The target was a bacterial nuclear transport factor 2 family protein.

Target sequence: MITFEVSEIIRTKKAQYCRFVDTKQWDGLSRLILPDAKFIFFGVDGGILHEFDSLQTWIELTAATLDGAHTSHRVSNSELTLLSKGQVAAIWAMEDYLLLRAKDGNPAQTMRGYGHYHEIWKQWDSDWFLAKLELTRTILEFKAAARSN

Starting nanobody, numbered sequentially along the chain: QVQLVESGGGVVQTGDSLMLSCTVSGHTLRNSAVGWFRQTPRKQREFVAAINWRLGSTIYGNSVKGRFTVSRDNAKNMVYLRMNSLKPEDTAVYFCAVARYPTFEILYEELYDYWGQGTQVTVSS

Co-folded model of the target and the binder:
Amino acid sequence: MITFEVSEIIRTKKAQYCRFVDTKQWDGLSRLILPDAKFIFFGVDGGILHEFDSLQTWIELTAATLDGAHTSHRVSNSELTLLSKGQVAAIWAMEDYLLLRAKDGNPAQTMRGYGHYHEIWKQWDSDWFLAKLELTRTILEFKAAARSN
Amino acid sequence: QVQLVESGGGVVQTGDSLMLSCTVSGHTLRNSAVGWFRQTPRKQREFVAAINWRLGSTIYGNSVKGRFTVSRDNAKNMVYLRMNSLKPEDTAVYFCAVARYPTFEILYEELYDYWGQGTQVTVSS
């Protein structure tokens, strides 16, 4: 059975994950994640978009991808399950909203997605770290931003 | 003006290999992704492959993974699609395209701002 203390630690760290991505605090984000963490991102059709076998490669792509974009990541409806001593599975409902700025005569664009994070958190030296993250999407919506004057 | 020019299309036999090229001019690719899409008369445009320019990371559509390879030449502002083990189902017009923001969602055509004219690939039985 997962303890209340462990569940609150993991919920706090996932909230920090979302905030650090949205505020582009990549060093803070890296401190939440194991160096050999695995990342898998799926599209709405269930196909794999991206895979990463290390924190470094994932952080570099994420930072490059979001450079100049504004984002909001929200998670809710957490489901935390103890798999074994020092290993917790976490499922989060997630929503993201990305504002991609207008550039080179093209209008601004928004991307809004809904889905779930499927994660493994592992204990190391009395603290908890993200070891695996899969993102599955159920809805993805693209929209041109409002016209400017 | 941004221009994309595909080349290398043609008629080949089942099992053959073919390499397409895309030259991008008028746009700095450093913070961009370049993708390949294909279109047949009966189907919606299908994602084939993409490459993040800065990092060199690649993503492939399920129907081509393991057979196709996308690569880039930074000095020439060119992207290549090497197609191995071609099948009749690969027959299509192939387009290259540029996304100004190389998001994780680069398989979705809505994120691509600039498109080439396309090059025909025909794979005979």

All structures and binding effects described here were computed, not observed in experiments.

## Step 1: F104G/L107N

The starting nanobody served as the baseline. In its CDR3, F104 lay against target F41, H50, W58, L61 and T62, with a backbone hydrogen bond to H50, while L107 touched target L49. The predicted affinity of F104G/L107N came out behind the baseline. The variant could not be placed reliably on the target. Both replacements removed hydrophobic surface, a likely cause, although their effects could not be separated.

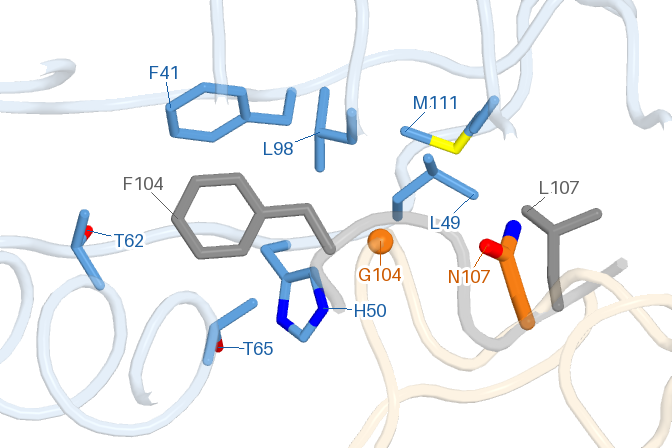
F104G/L107N laid onto the earlier pose near target F41, L49 and H50, with old side chains gray, new ones orange and target residues blue. Throughout, dashed lines are the polar contacts of just the one model drawn; the text follows the consensus of the predictions, so the two can differ.

## Step 2: I59L

Binder I59, in CDR2, rested against target L49. With I59L, the target was predicted to be held about equally tightly. Leucine kept the contact, suggesting that either isomer suited this spot. The baseline was unchanged.

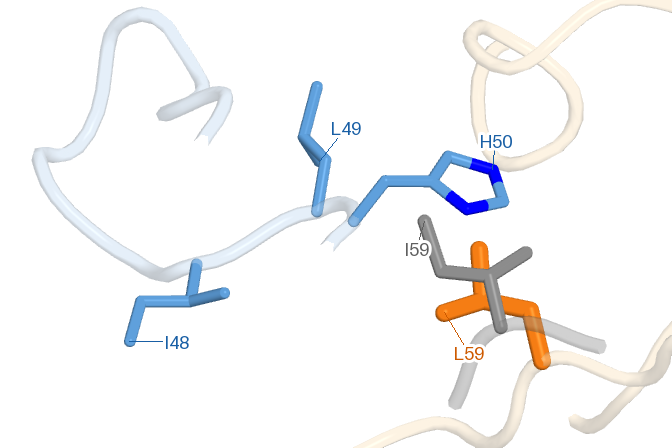
I59L beside target I48, L49 and H50.

## Step 3: L107V/D113A

Binder L107 touched target L49, whereas D113 had no consistent partner. In the model, L107V/D113A engaged the target about as strongly as the baseline did. The shorter valine only grazed L49, but the A113 backbone hydrogen-bonded to target N106, and binder R54 formed a salt bridge with target E60. Gains and losses may have balanced, and neither replacement was kept.

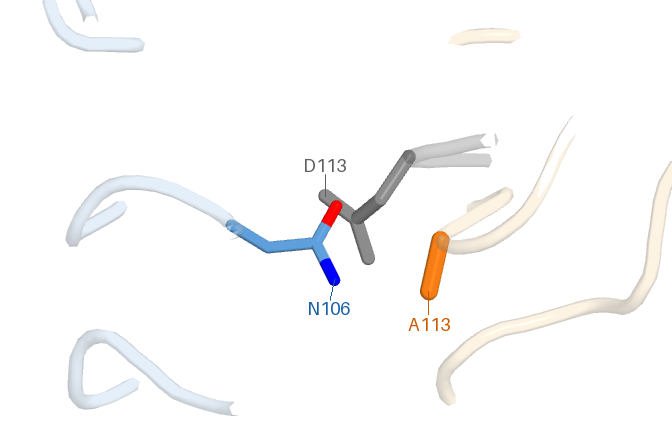
D113A beside target N106.

## Step 4: R54Q/L111T

Binder R54, in CDR2, brushed target A64, and L111 lay against target F142. Carrying R54Q/L111T, the modelled complex appeared less stable than the baseline. No dependable binding geometry emerged. The small, polar threonine may have covered F142 poorly, though losing the arginine could also have mattered.

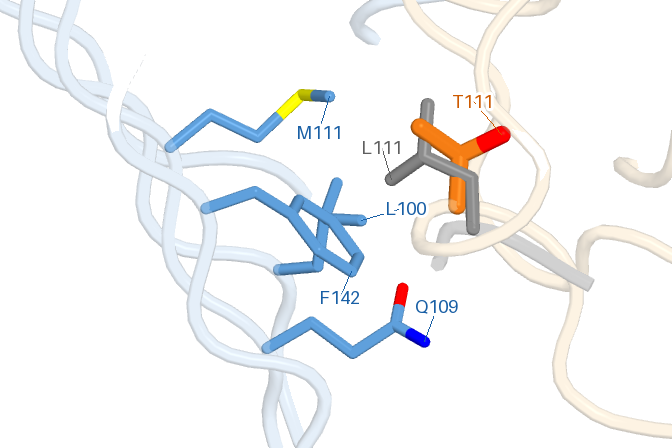
L111T near target L100, Q109, M111 and F142.

## Step 5: P102F/T103L

In CDR3, the P102 backbone hydrogen-bonded to target T65, and T103 made only slight contact with target H50 and T65. The predicted affinity of P102F/T103L came out ahead, and this variant became the baseline.

F102 preserved the hydrogen bond and reached target L61, while L103 met target L98 and L100. Nearby, binder L55 and S57 gained contacts with target A64 and L61, respectively. Together, the larger nonpolar side chains probably buried hydrophobic surface that proline and threonine had left uncovered.

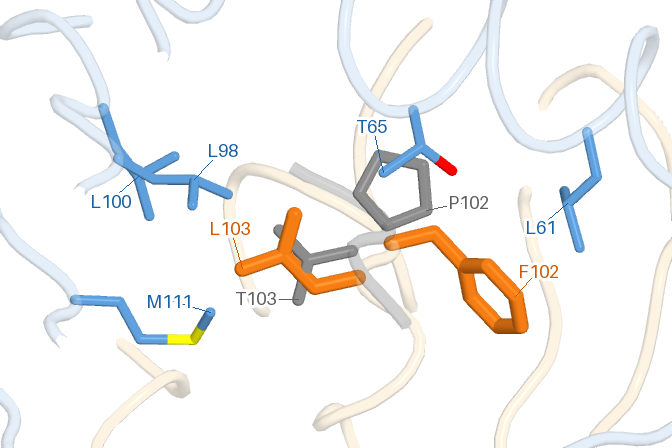
P102F/T103L among target L61, T65, L98 and L100.

## Step 6: H27S/R100T

Binder H27, in CDR1, grazed target D104. Binder R100 lay along target K103 and N106 and hydrogen-bonded to the backbone of R101 and P107. With H27S/R100T, the target was expected to be held about equally tightly. S27 found no regular partner, but T100 still touched K103 and hydrogen-bonded to N106. This polar loop of the target apparently accepted a shorter side chain. The baseline stayed as it was.

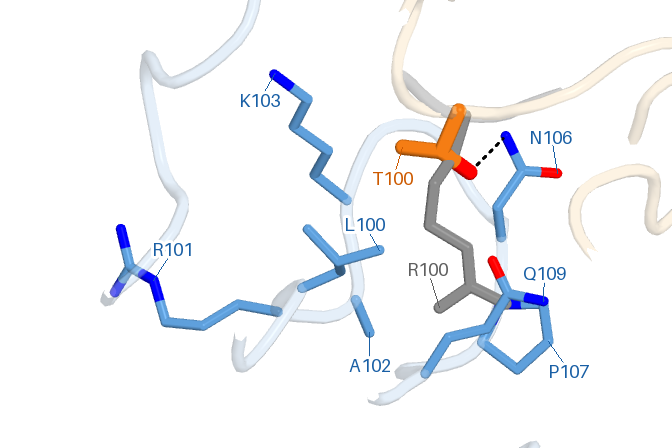
R100T beside target R101, K103, N106 and P107.

## Step 7: E105F/Y114Q

Binder E105 formed a salt bridge with target R137 and touched M111 and L140, although it also sat near the like-charged D96. Binder Y114 hydrogen-bonded to target N106 and the D104 backbone. The E105F/Y114Q variant was predicted to engage the target far less strongly than the baseline did. Its position on the target became uncertain. Phenylalanine could not supply the charge that paired with R137, a plausible cause, but the loss of the tyrosine may have contributed.

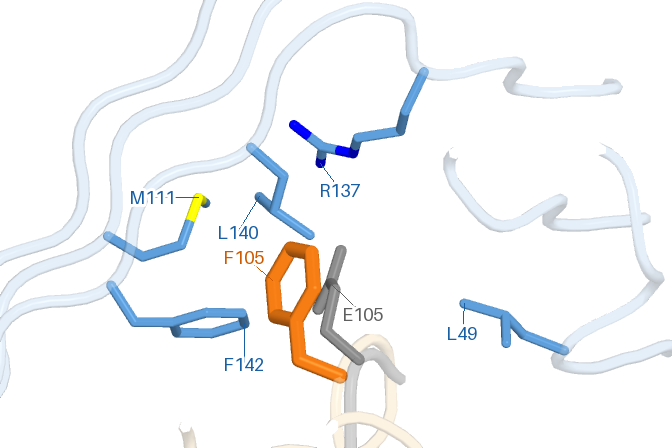
E105F near target M111, R137 and L140.

## Step 8: I59L/Y108L

Binder I59 now touched target L49 and H50. Binder Y108 lay against target L140 and F142 and hydrogen-bonded to the V44 backbone. Carrying I59L/Y108L, the computed complex appeared less stable than the baseline. L59 retained only L49, while L108 lost the hydrogen bond and F142 and scarcely reached L140. Since I59L alone had been neutral on the earlier baseline, removal of the tyrosine was the likelier cause.

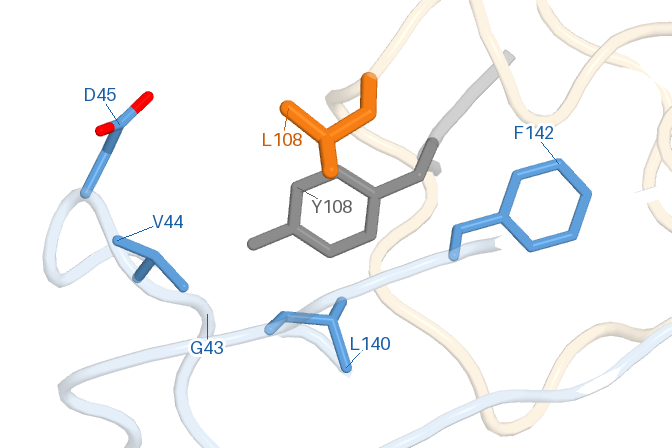
Y108L near target V44, L140 and F142.

## Step 9: L111Q/D113E

Binder L111 rested on target F142, and D113 now touched target N106. The predicted affinity of L111Q/D113E came out behind the baseline. As in step 4, a variant with a polar residue at 111 could not be positioned with confidence. This suggested that F142 needed a hydrophobic partner, although neither step changed L111 alone.

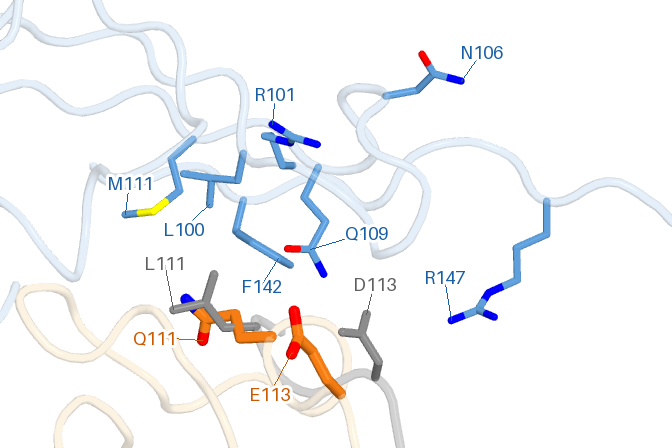
L111Q/D113E near target N106, Q109 and F142.

## Step 10: Y108M

Binder Y108, with its contacts to target V44, L140 and F142, was now replaced on its own. With Y108M, the target was predicted to be held more weakly. Methionine kept F142 but lost L140 and the hydrogen bond to V44. A flexible chain seemed a poor substitute for the flat, polar-tipped ring, in agreement with step 8.

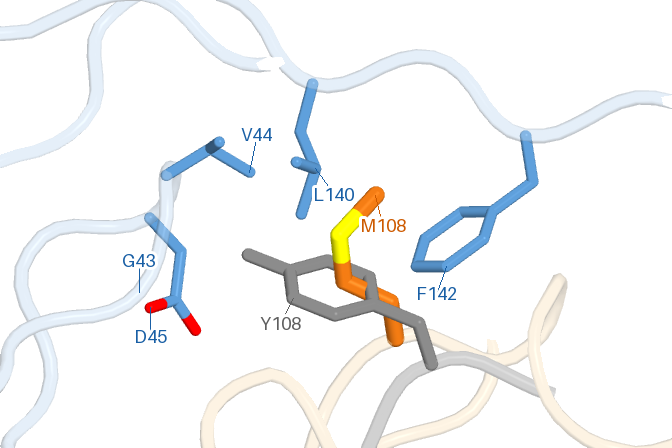
Y108M near target V44, L140 and F142.

## Step 11: I59F/F102N

Binder I59 touched target L49 and H50, while F102 lay against target L61 and made a backbone hydrogen bond to T65. In the model, I59F/F102N engaged the target less strongly than the baseline did. F59 kept both partners, but N102 merely brushed T65. The smaller, polar asparagine probably left L61 less well covered, though an effect of F59 could not be excluded.

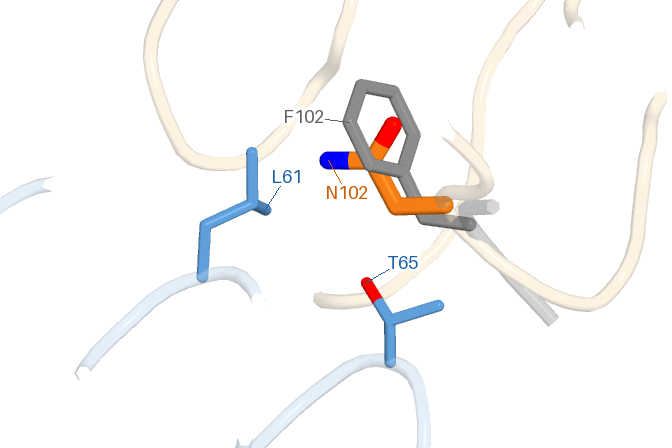
F102N beside target L61 and T65.

## Step 12: T28D/N52I

Binder T28, in CDR1, and N52, in CDR2, made only glancing contacts, with target D104 and L61, respectively. Carrying T28D/N52I, the modelled complex appeared more stable, and this design became the baseline.

The nanobody shifted on the target. I52 settled against target H50, and binder R54 gained contact with target L61 and a salt bridge to E60, while D28 had no lasting partner. Some older contacts, including binder S57 with target L61, disappeared. The benefit may have come from the new nonpolar contact or from the repositioning, and could not be assigned to either replacement alone.

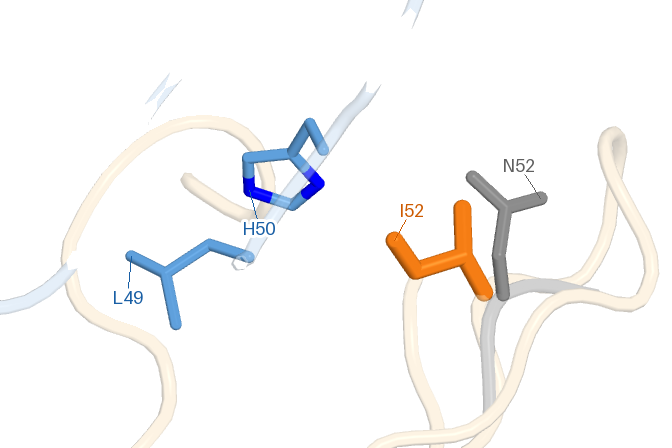
N52I beside target L49 and H50, with the old binder laid onto the new pose.

## Step 13: F104L

In the shifted complex, binder F104 lay against target L66, L98 and M111. The predicted affinity of F104L came out ahead, making it the new baseline.

L104 touched target L98 and L100 and made a backbone hydrogen bond to H50. Binder E105 regained its salt bridge with target R137, and binder L107 its contact with target L49. Leucine probably kept enough hydrophobic bulk for the site while letting the surrounding loop fit better.

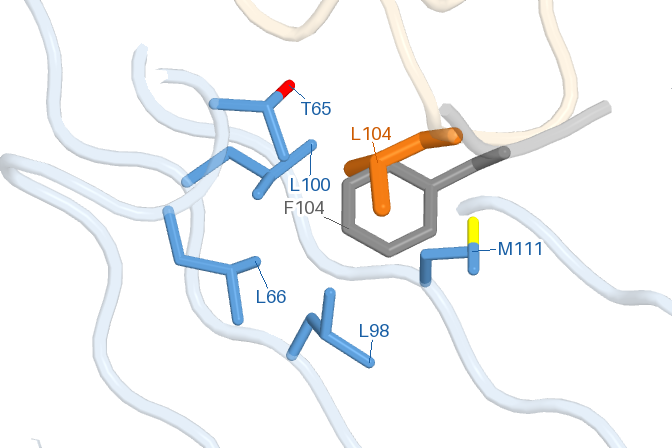
F104L among target L66, L98, L100 and M111.

## Step 14: L103E

Binder L103 now nestled among target H50, F52, L61 and T65, with backbone hydrogen bonds to H50 and T65. With L103E, the target was expected to be held far more weakly. Glutamate only skimmed H50 and T65, the nanobody moved, and binder F102 lost its hydrogen bond to T65. Burying a charge in this largely nonpolar site would have meant shedding water with little in return, which likely displaced the loop.

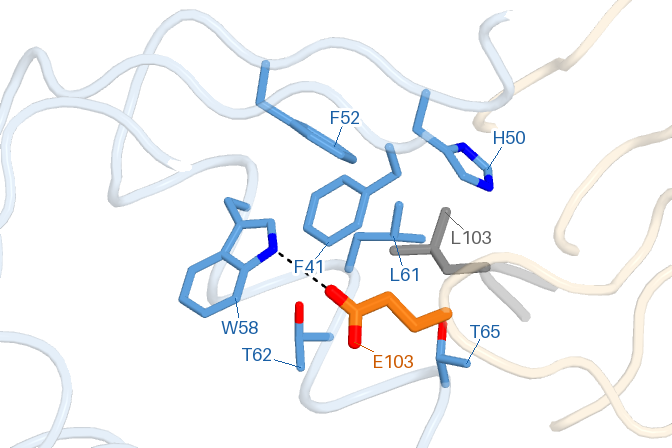
L103E near target H50, F52, L61 and T65.

## Step 15: Y108H

Binder Y108 still touched target L140 and F142, but no longer hydrogen-bonded to V44. The Y108H variant was predicted to engage the target about as strongly as the baseline did. Histidine kept both contacts, which leucine and methionine had not done on an earlier baseline. An aromatic ring therefore seemed to be the useful feature. Tyrosine was retained.

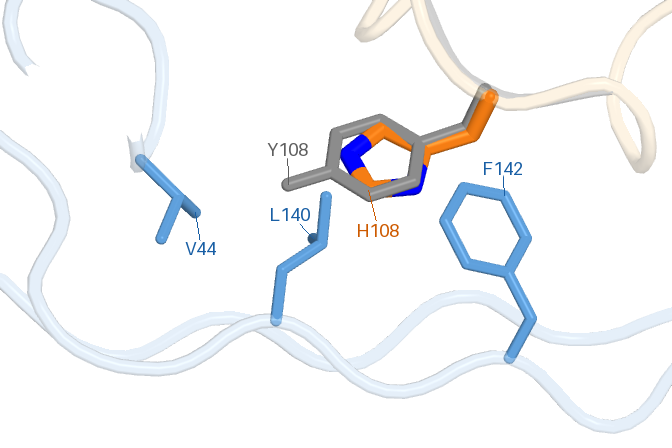
Y108H near target V44, L140 and F142.

## Step 16: Y101L/L104A

Binder Y101 lay against target L100 and hydrogen-bonded to the R101 backbone. Binder L104 touched target L98 and L100, with a backbone hydrogen bond to H50. Carrying Y101L/L104A, the computed complex appeared far less stable than the baseline. L101 touched target T65 and R101 without the hydrogen bond, and A104 reached only target F41. Neither covered target L98 or L100, which probably explained the decline, though the share of each replacement was unknown.

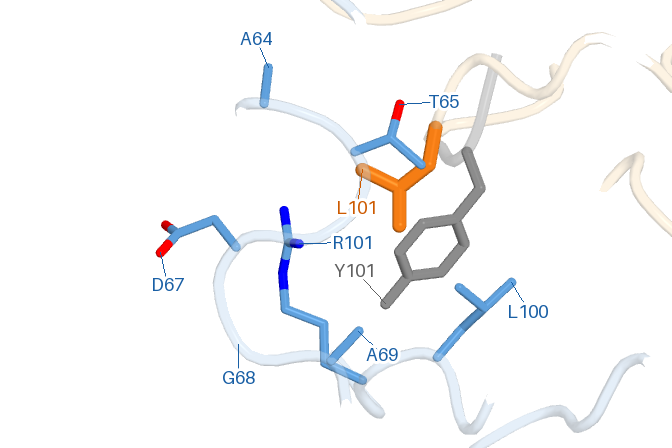
Y101L near target T65, L100 and R101.

## What the predictions favored

The best design came from step 13 and carried T28D/N52I/P102F/T103L/F104L. It was predicted to bind far more strongly than the starting nanobody, with a confidently modelled interface.

Final sequence: QVQLVESGGGVVQTGDSLMLSCTVSGHDLRNSAVGWFRQTPRKQREFVAAIIWRLGSTIYGNSVKGRFTVSRDNAKNMVYLRMNSLKPEDTAVYFCAVARYFLLEILYEELYDYWGQGTQVTVSS

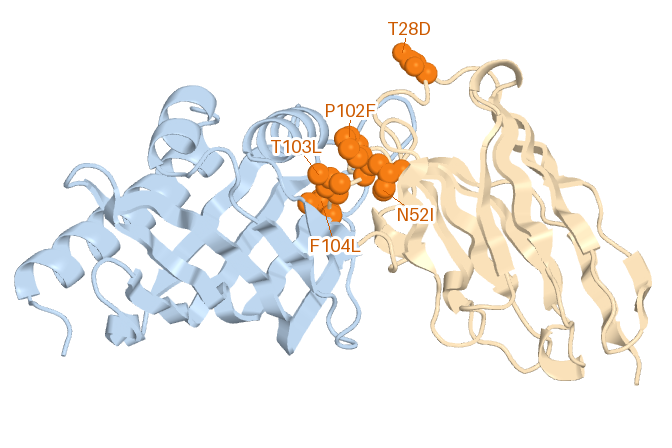
The final complex, with the target pale blue, the binder pale orange and side chains that differ from the start shown as orange spheres.

The predictions favored a hydrophobic center in CDR3: binder F102 against target L61, A64 and T65, L103 among H50, F52 and L61, and L104 against L98 and L100. Backbone hydrogen bonds to target H50 and T65 accompanied these contacts. Around this center, they favored tyrosine at binder 101 for target L100 and the R101 backbone, glutamate at 105 for target R137, an aromatic ring at 108 for target L140 and F142, and leucine at 111 for F142. Binder R54 and L55 added cover over target L61, and L107 over L49, while positions 59 and 100 appeared more tolerant.

The clearest things to avoid were a negative charge at binder 103 and a nonaromatic side chain at 108. Evidence from paired replacements also argued against polar residues at 102 or 111, glycine or alanine at 104, and giving up Y101 or the charge at 105.